Interviewer: How does a helical binder hold a site where greasy side chains lie on an exposed sheet, bordered by charges and bare backbone? The target is the molybdopterin synthase sulfur carrier subunit from Gammaproteobacteria.

Its sequence is: MKVGFTGALRSSVNGHAQVDAQAGTIRELLSGLVQRYPDLAEHVEQGIAVALDGEIYRDDWSKPIPDGSAVFLLPRIQGG

The starting minibinder, 92 residues long, is: SKEEVEFLISSMESLVDKLGIRDQGLYNRIMKRLKLYKKAGLKDPSLLDALSKIFERIVDAIEKGKDAETIGEEILKVLNAPEFAKLLKLIQ

This is the structural model for those sequences.
Amino acid sequence: MKVGFTGALRSSVNGHAQVDAQAGTIRELLSGLVQRYPDLAEHVEQGIAVALDGEIYRDDWSKPIPDGSAVFLLPRIQGG
Amino acid sequence: SKEEVEFLISSMESLVDKLGIRDQGLYNRIMKRLKLYKKAGLKDPSLLDALSKIFERIVDAIEKGKDAETIGEEILKVLNAPEFAKLLKLIQ
Repeated sequence: MKVGFTGALRSSVNGHAQVDAQAGTIRELLSGLVQRYPDLAEHVEQGIAVALDGEIYRDDWSKPIPDGSAVFLLPRIQGG
Repeated sequence: SKEEVEFLISSMESLVDKLGIRDQGLYNRIMKRLKLYKKAGLKDPSLLDALSKIFERIVDAIEKGKDAETIGEEILKVLNAPEFAKLLKLIQ
């Protein structure tokens, strides 16, 4: 699947705007991405948002990722 | 790249579509504005980072909103904000 990144997350993934990944759940996806890109771990811990096929998930990491899904990761958006 | 612009814009369109906005006029204005940003980004893919900030603002609006129409109005305000509207100069 294609996984997109916005904002500050791109510097944590070598400046890539998107990468290819394979995962069955959001948890598996985030785990695998952190393994590939250790700098992403801080963003995941701070509350990364996962846009999966038009729905936003922050806490429901057991959510299955269907084949052919589009995923975007966004940093925590707080009144910063 | 143009592929990355298309992926970004289509992902934003999916978020808006899933809101279930019933005001057809509001929905059409949002989607038309997103298509303008798509056109600008396809013409100048170096805008990708700036366009990605629109996505972050849309997610923020969705998470803070109470209903689809209120969220849609906020999204339209984001899409018309001067900080983003300036990106459309390439196609105006």

Designer: It lays its first and third helices across that surface. Every structure and binding effect we discuss is inferred by computation, not observed.

Interviewer: The first candidate changes glutamate 56 to aspartate and isoleucine 62 to leucine. Binder Glu56 hydrogen-bonds to target Thr6 and the Gly7 backbone and touches Pro75 and Ile77; binder Ile62 meets target Ile56. Does this sacrifice binding strength?

Designer: Yes, predicted strength falls sharply, and no reliable bound arrangement emerges. Shortening the acid or reshaping the hydrophobe might disturb the fit, but I cannot separate them. The start remains our reference, the best design so far.

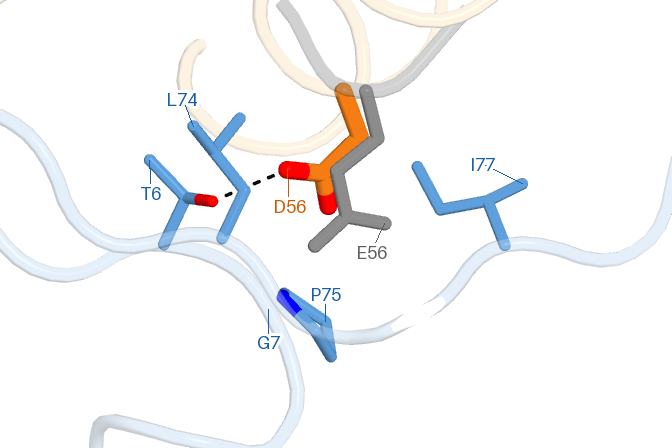
Glutamate 56 to aspartate near target Thr6, Gly7, Pro75 and Ile77, with the old side chain gray, the new one orange and target residues blue. These views use one predicted model apiece and draw its polar contacts as dashes; some don't hold up in repeat predictions, and the text doesn't count them.

Interviewer: Next come serine 11 to asparagine, against target Phe72, and glutamate 63 to isoleucine, at a salt bridge with target Arg58. Do they compromise recognition?

Designer: No, predicted recognition is about the same, so the reference stays. Binder Asn11 still touches Phe72, while Ile63 lies against target Ile56, Arg58 and Ile77. Nonpolar contact may compensate for the missing salt bridge.

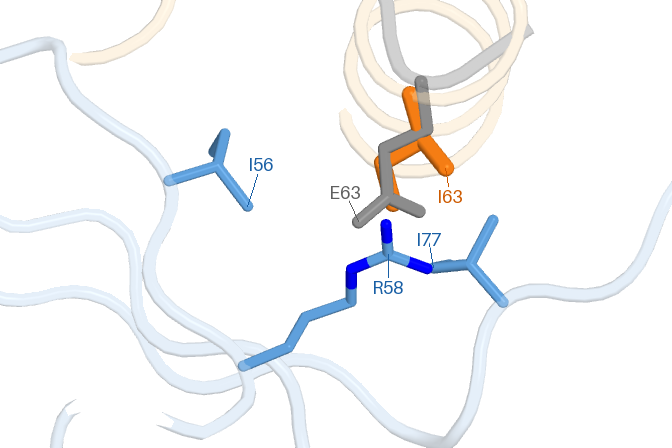
Glutamate 63 to isoleucine beside target Ile56, Arg58 and Ile77.

Interviewer: Binder Val59 nestles against target Ile56 and Leu74. Would binding be better or worse after changing valine 59 to isoleucine?

Designer: Far worse, by prediction. Isoleucine additionally reaches target Ile77, but binder Phe55 leaves target Thr6, and binder Glu3 loses its salt bridge to target Lys2. The extra carbon probably crowds a snug spot and shifts the binder.

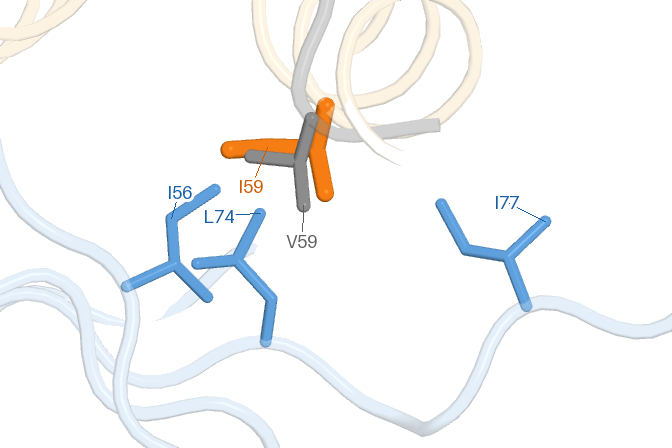
Valine 59 to isoleucine among target Ile56, Leu74 and Ile77.

Interviewer: Is glutamate 63 to arginine, again opposite target Arg58, a gain or a loss?

Designer: Seemingly a large loss, with no dependable complex predicted. The candidate with isoleucine here tolerates losing the salt bridge, so the likelier trouble is placing one positive charge against another.

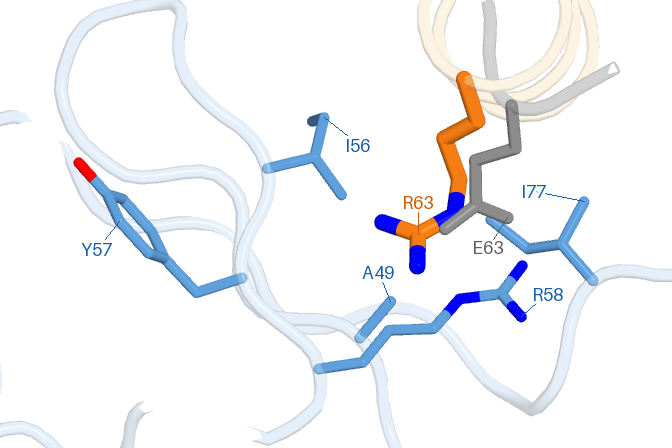
Glutamate 63 to arginine near target Ile56, Arg58 and Ile77.

Interviewer: Binder Leu48 only grazes target Arg10 and Ala17. Does leucine 48 to alanine leave affinity intact?

Designer: Yes, computed affinity is essentially intact, and we keep the reference. Alanine makes no lasting target contact, suggesting that leucine contributes little. Elsewhere, binder Glu4 pairs with Arg10 and leaves target Gln18.

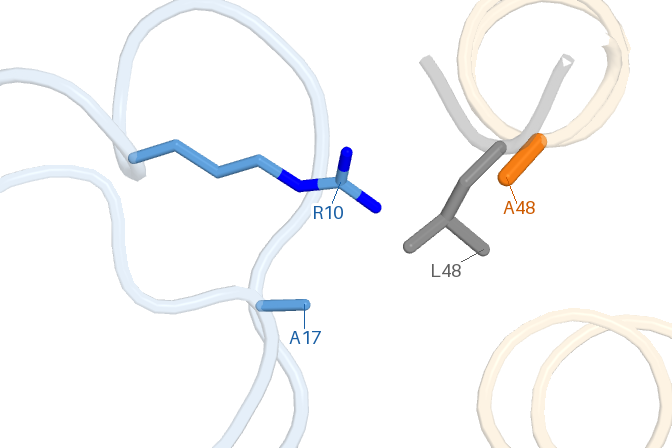
Leucine 48 to alanine near target Arg10 and Ala17.

Interviewer: Take serine 14 to alanine with phenylalanine 55 to aspartate. The serine brushes target Gly54; the ring contacts target Thr6, Phe72 and Leu74. Would these hurt the grip?

Designer: Yes, the modelled grip weakens greatly, and the binder finds no convincing placement. I suspect the aspartate, since burying a charge against hydrophobes is costly, though this pair alone cannot establish that.

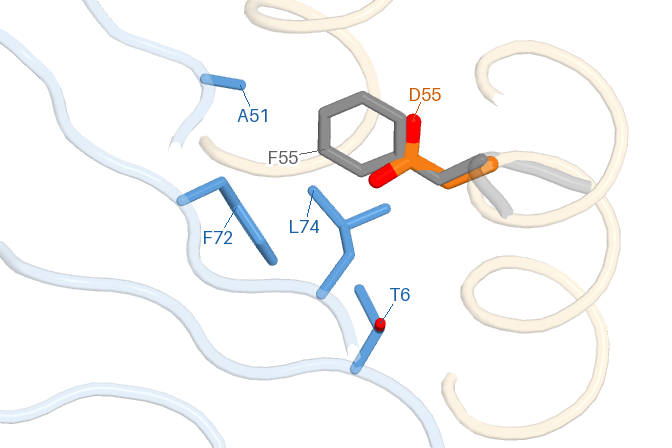
Phenylalanine 55 to aspartate, overlaid on the earlier design's pose, with target Thr6, Phe72 and Leu74.

Interviewer: Back to the light contact with target Arg10 and Ala17. Does leucine 48 to tyrosine sacrifice strength?

Designer: No, predicted strength improves, and this becomes the reference. Tyr48 rests against both residues and hydrogen-bonds to the backbone of target Phe5 and Ala17. Binder Asp49 and Ser52 now engage target Gly7, although Glu56 lets go of it and Phe55 leaves target Thr6. A long ring tipped with a hydroxyl plausibly reaches backbone groups that neither leucine nor alanine can satisfy.

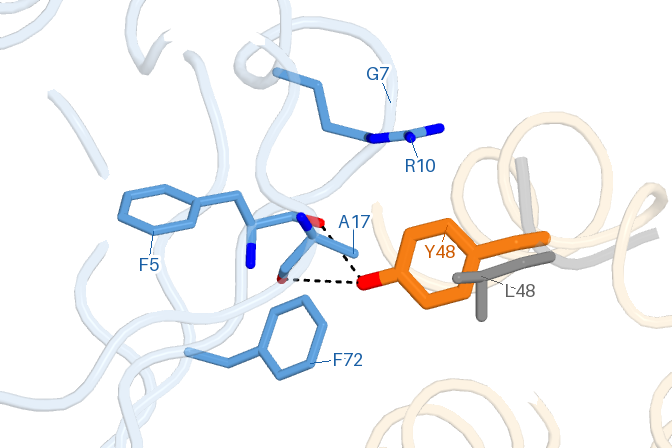
Leucine 48 to tyrosine with target Phe5, Gly7, Arg10 and Ala17.

Interviewer: Does serine 14 to alanine alone, at the fringe by target Gly54, compromise recognition?

Designer: No, recognition looks unaffected in the prediction, so serine stays. Alanine skims Gly54 just as lightly. That strengthens the case against aspartate 55 in the earlier pair.

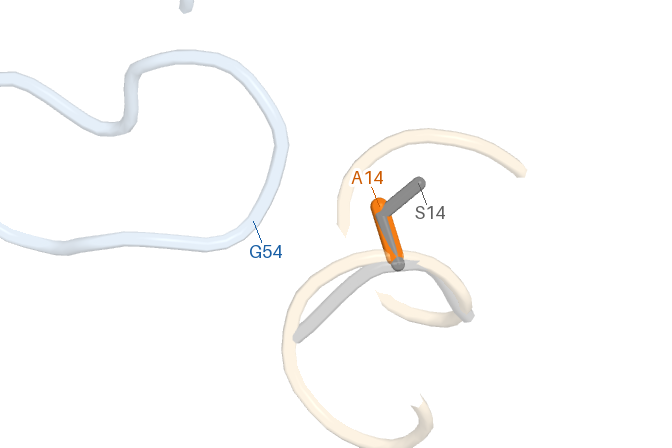
Serine 14 to alanine beside target Gly54.

Interviewer: Now phenylalanine 55 to tyrosine, over target Phe72 and Leu74, with glutamate 63 to aspartate, at the Arg58 salt bridge. Better or worse?

Designer: Neither; binding should be similar, and the reference stands. Tyr55 keeps the ring's contacts and Asp63 keeps the salt bridge, though binder Ile62 leaves target Ile56. Preserving the aromatic ring and the negative charge appears sufficient.

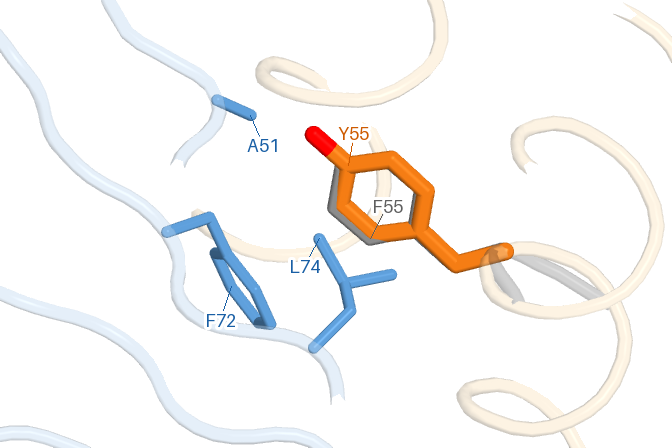
Phenylalanine 55 to tyrosine with target Ala51, Phe72 and Leu74.

Interviewer: Consider serine 11 to asparagine with leucine 15 to valine. The serine touches target Phe72, and the leucine spans target Gly54, Glu55 and Ile56. Gain or loss?

Designer: Seemingly a gain in predicted binding, and both mutations carry forward. Asn11 retains Phe72, Val15 touches only Gly54, and binder Glu3 gains a hydrogen bond to target Gln18. A smaller side chain might let the first helix settle differently, but several contacts disappear, so the explanation is uncertain. Neither mutation is tested alone.

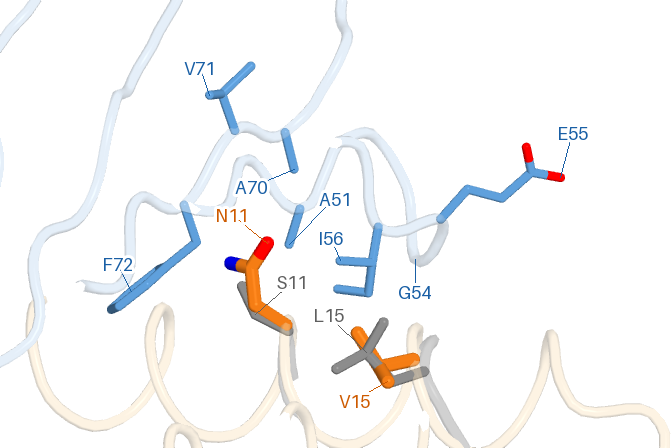
Leucine 15 to valine and serine 11 to asparagine near target Gly54, Glu55, Ile56 and Phe72.

Interviewer: Binder Glu3 bonds with target Lys2 and Gln18, while Glu4 lies along target Ala17 and Gln18. Do glutamate 3 to aspartate and glutamate 4 to aspartate together leave affinity intact?

Designer: Predicted affinity actually increases, giving a new reference. Asp3 keeps the salt bridge and hydrogen bond; Asp4 stays against Ala17 and now hydrogen-bonds to Gln18. Shorter acids may make these bonds while surrendering less flexibility, though the credit belongs to the pair.

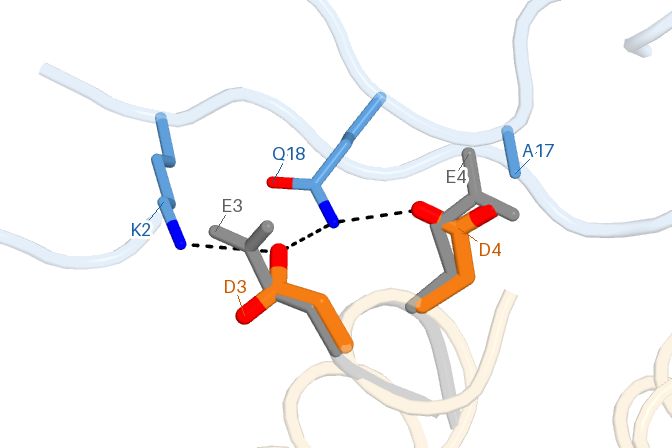
Glutamates 3 and 4 to aspartate with target Lys2, Ala17 and Gln18.

Interviewer: Would phenylalanine 55 to asparagine with glutamate 56 to arginine hurt the grip? The ring covers target Phe72 and Leu74, and the acid bonds to target Thr6 beside Pro75 and Ile77.

Designer: Yes, binding is expected to weaken severely, with no trustworthy docked structure. Asparagine offers little nonpolar cover, and arginine replaces a hydrogen-bond acceptor with a bulky donor. Either could be responsible.

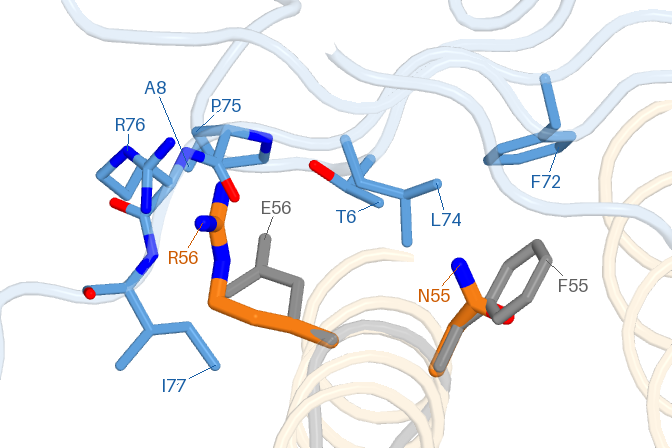
Glutamate 56 to arginine and phenylalanine 55 to asparagine, overlaid on the earlier design's pose, with target Thr6, Phe72, Leu74 and Ile77.

Interviewer: Binder Lys18 lies along target Gly54 and Glu55, and Glu63 still pairs with target Arg58. Does lysine 18 to phenylalanine with glutamate 63 to arginine sacrifice strength?

Designer: Yes, predicted strength drops steeply, and the binding position is left unresolved. Arginine 63 does similar damage alone, so charge repulsion could account for this, and we learn little about the phenylalanine.

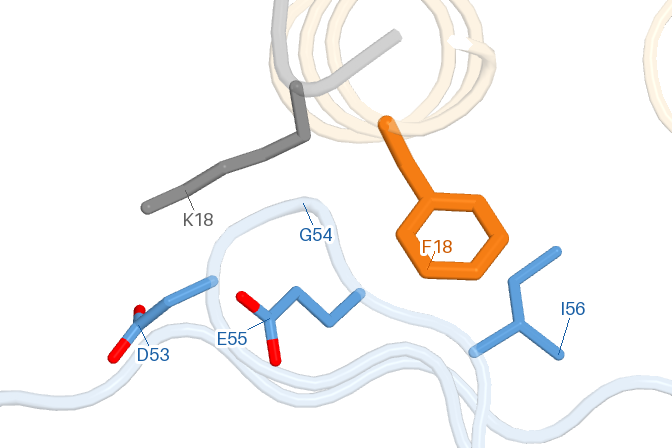
Lysine 18 to phenylalanine near target Asp53, Gly54, Glu55 and Ile56.

Interviewer: Next are aspartate 49 to glutamate and serine 52 to glutamate. The aspartate touches target Gly7 and pairs with Arg10; the serine touches target Thr6 and bonds to the Gly7 backbone. Is recognition compromised?

Designer: Yes, badly, in the prediction. Both glutamates form salt bridges with Arg10, yet their predecessors' Gly7 contacts vanish. Binder Tyr48 also loses its bond to target Phe5, and Asp3 its pairing with target Lys2. Longer side chains probably displace a close backbone fit that extra charge pairing cannot replace.

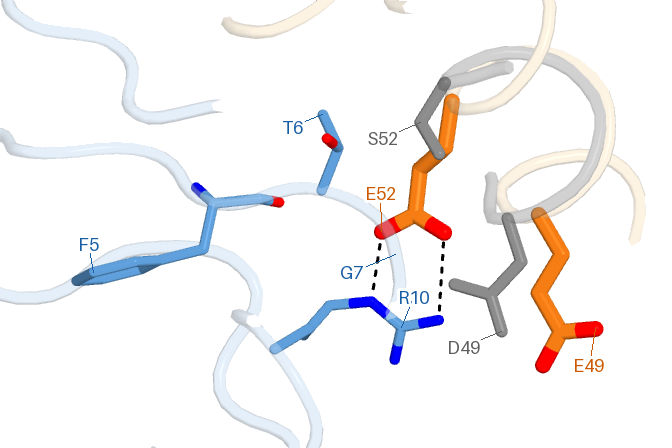
Serine 52 and aspartate 49 to glutamate with target Phe5, Thr6, Gly7 and Arg10.

Interviewer: What about glutamate 56 to alanine, by target Thr6, Pro75 and Ile77, with valine 59 to alanine, by target Ile56 and Leu74? Better or worse?

Designer: Much worse, according to the modelling. Ala56 retains only Ile77, Ala59 only Ile56, and binder Asp3 loses its bonds to target Lys2 and Gln18. Trimming both likely leaves the centre underfilled, besides removing the Thr6 hydrogen bond.

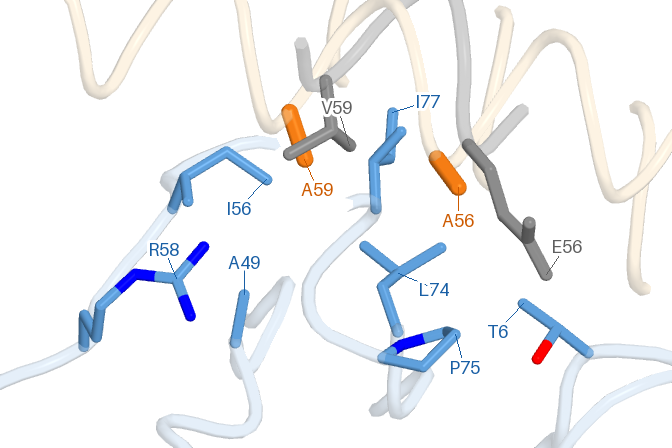
Glutamate 56 and valine 59 to alanine near target Thr6, Ile56, Leu74, Pro75 and Ile77.

Interviewer: Is asparagine 11 to proline, against target Phe72, with aspartate 49 to tyrosine, by target Gly7 and Arg10, a gain or a loss?

Designer: Seemingly a heavy loss in computed binding. Pro11 still meets Phe72 and Tyr49 meets Gly7, but the Arg10 salt bridge goes, as do binder Asp3's bonds. Proline may also distort the first helix, so the blame remains unassigned.

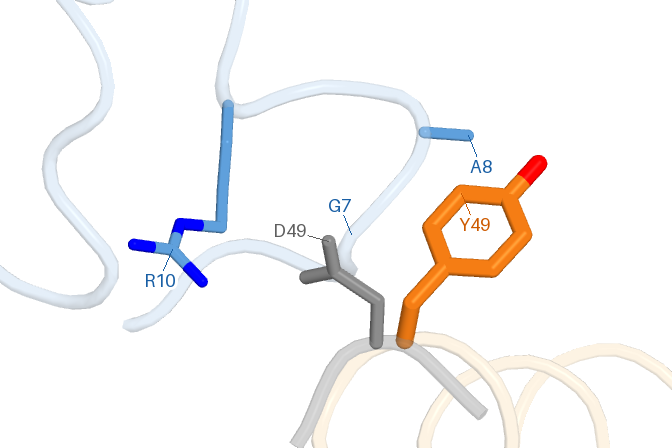
Aspartate 49 to tyrosine with target Gly7, Ala8 and Arg10.

Interviewer: Does glutamate 56 to aspartate with valine 59 to threonine leave affinity intact? The acid bonds to target Thr6 beside Pro75 and Ile77, and the valine touches target Ile56 and Leu74.

Designer: No, predicted affinity drops, though less drastically. Asp56 preserves those contacts and binder Glu63 gains a salt bridge to target Arg76, but Thr59 loses Leu74. A hydroxyl probably suits this greasy spot poorly, although aspartate may contribute, since both candidates containing it at 56 fare worse.

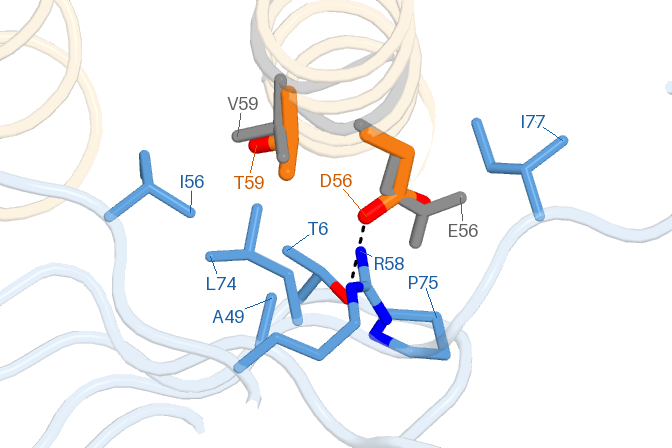
Glutamate 56 to aspartate and valine 59 to threonine near target Thr6, Ile56, Leu74, Pro75 and Ile77.

Interviewer: Which design comes out best overall?

Designer: The reference carrying Asp3, Asp4, Asn11, Val15 and Tyr48. It is predicted to bind far better than the start, with a confidently modelled interface.

Its sequence is: SKDDVEFLISNMESVVDKLGIRDQGLYNRIMKRLKLYKKAGLKDPSLYDALSKIFERIVDAIEKGKDAETIGEEILKVLNAPEFAKLLKLIQ

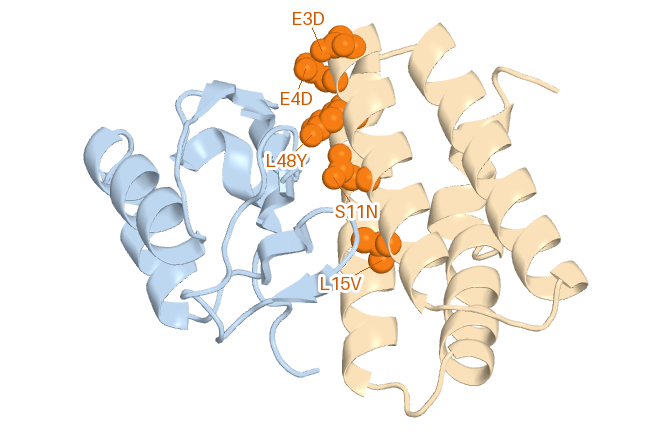
The whole final complex, with the target pale blue, the binder pale orange and side chains that differ from the start as orange spheres.

Interviewer: So what does this target want from a binder?

Designer: The predictions favor a closely fitted nonpolar centre: an aromatic at binder position 55 over target Phe72 and Leu74, and valine at 59 against target Ile56 and Leu74. Binder Phe7 and Leu8 also cover Phe72, though neither is varied.

Around that centre, they favor tyrosine at 48 reaching the target's backbone, compact Asp49 and Ser52 beside target Gly7 and Arg10, and Glu56 bonding to target Thr6. On the first helix, they favor aspartates at 3 and 4 near target Lys2 and Gln18, and Asn11 together with Val15. Position 14 accepts serine or alanine, and 63 appears to accept either acid or isoleucine.

They argue against arginine facing target Arg58, extra bulk at 59, and lengthening both 49 and 52. Less certainly, because these changes come in pairs, they discourage small polar residues at 55, smaller or polar ones at 59, replacing Glu56, and proline within the first helix.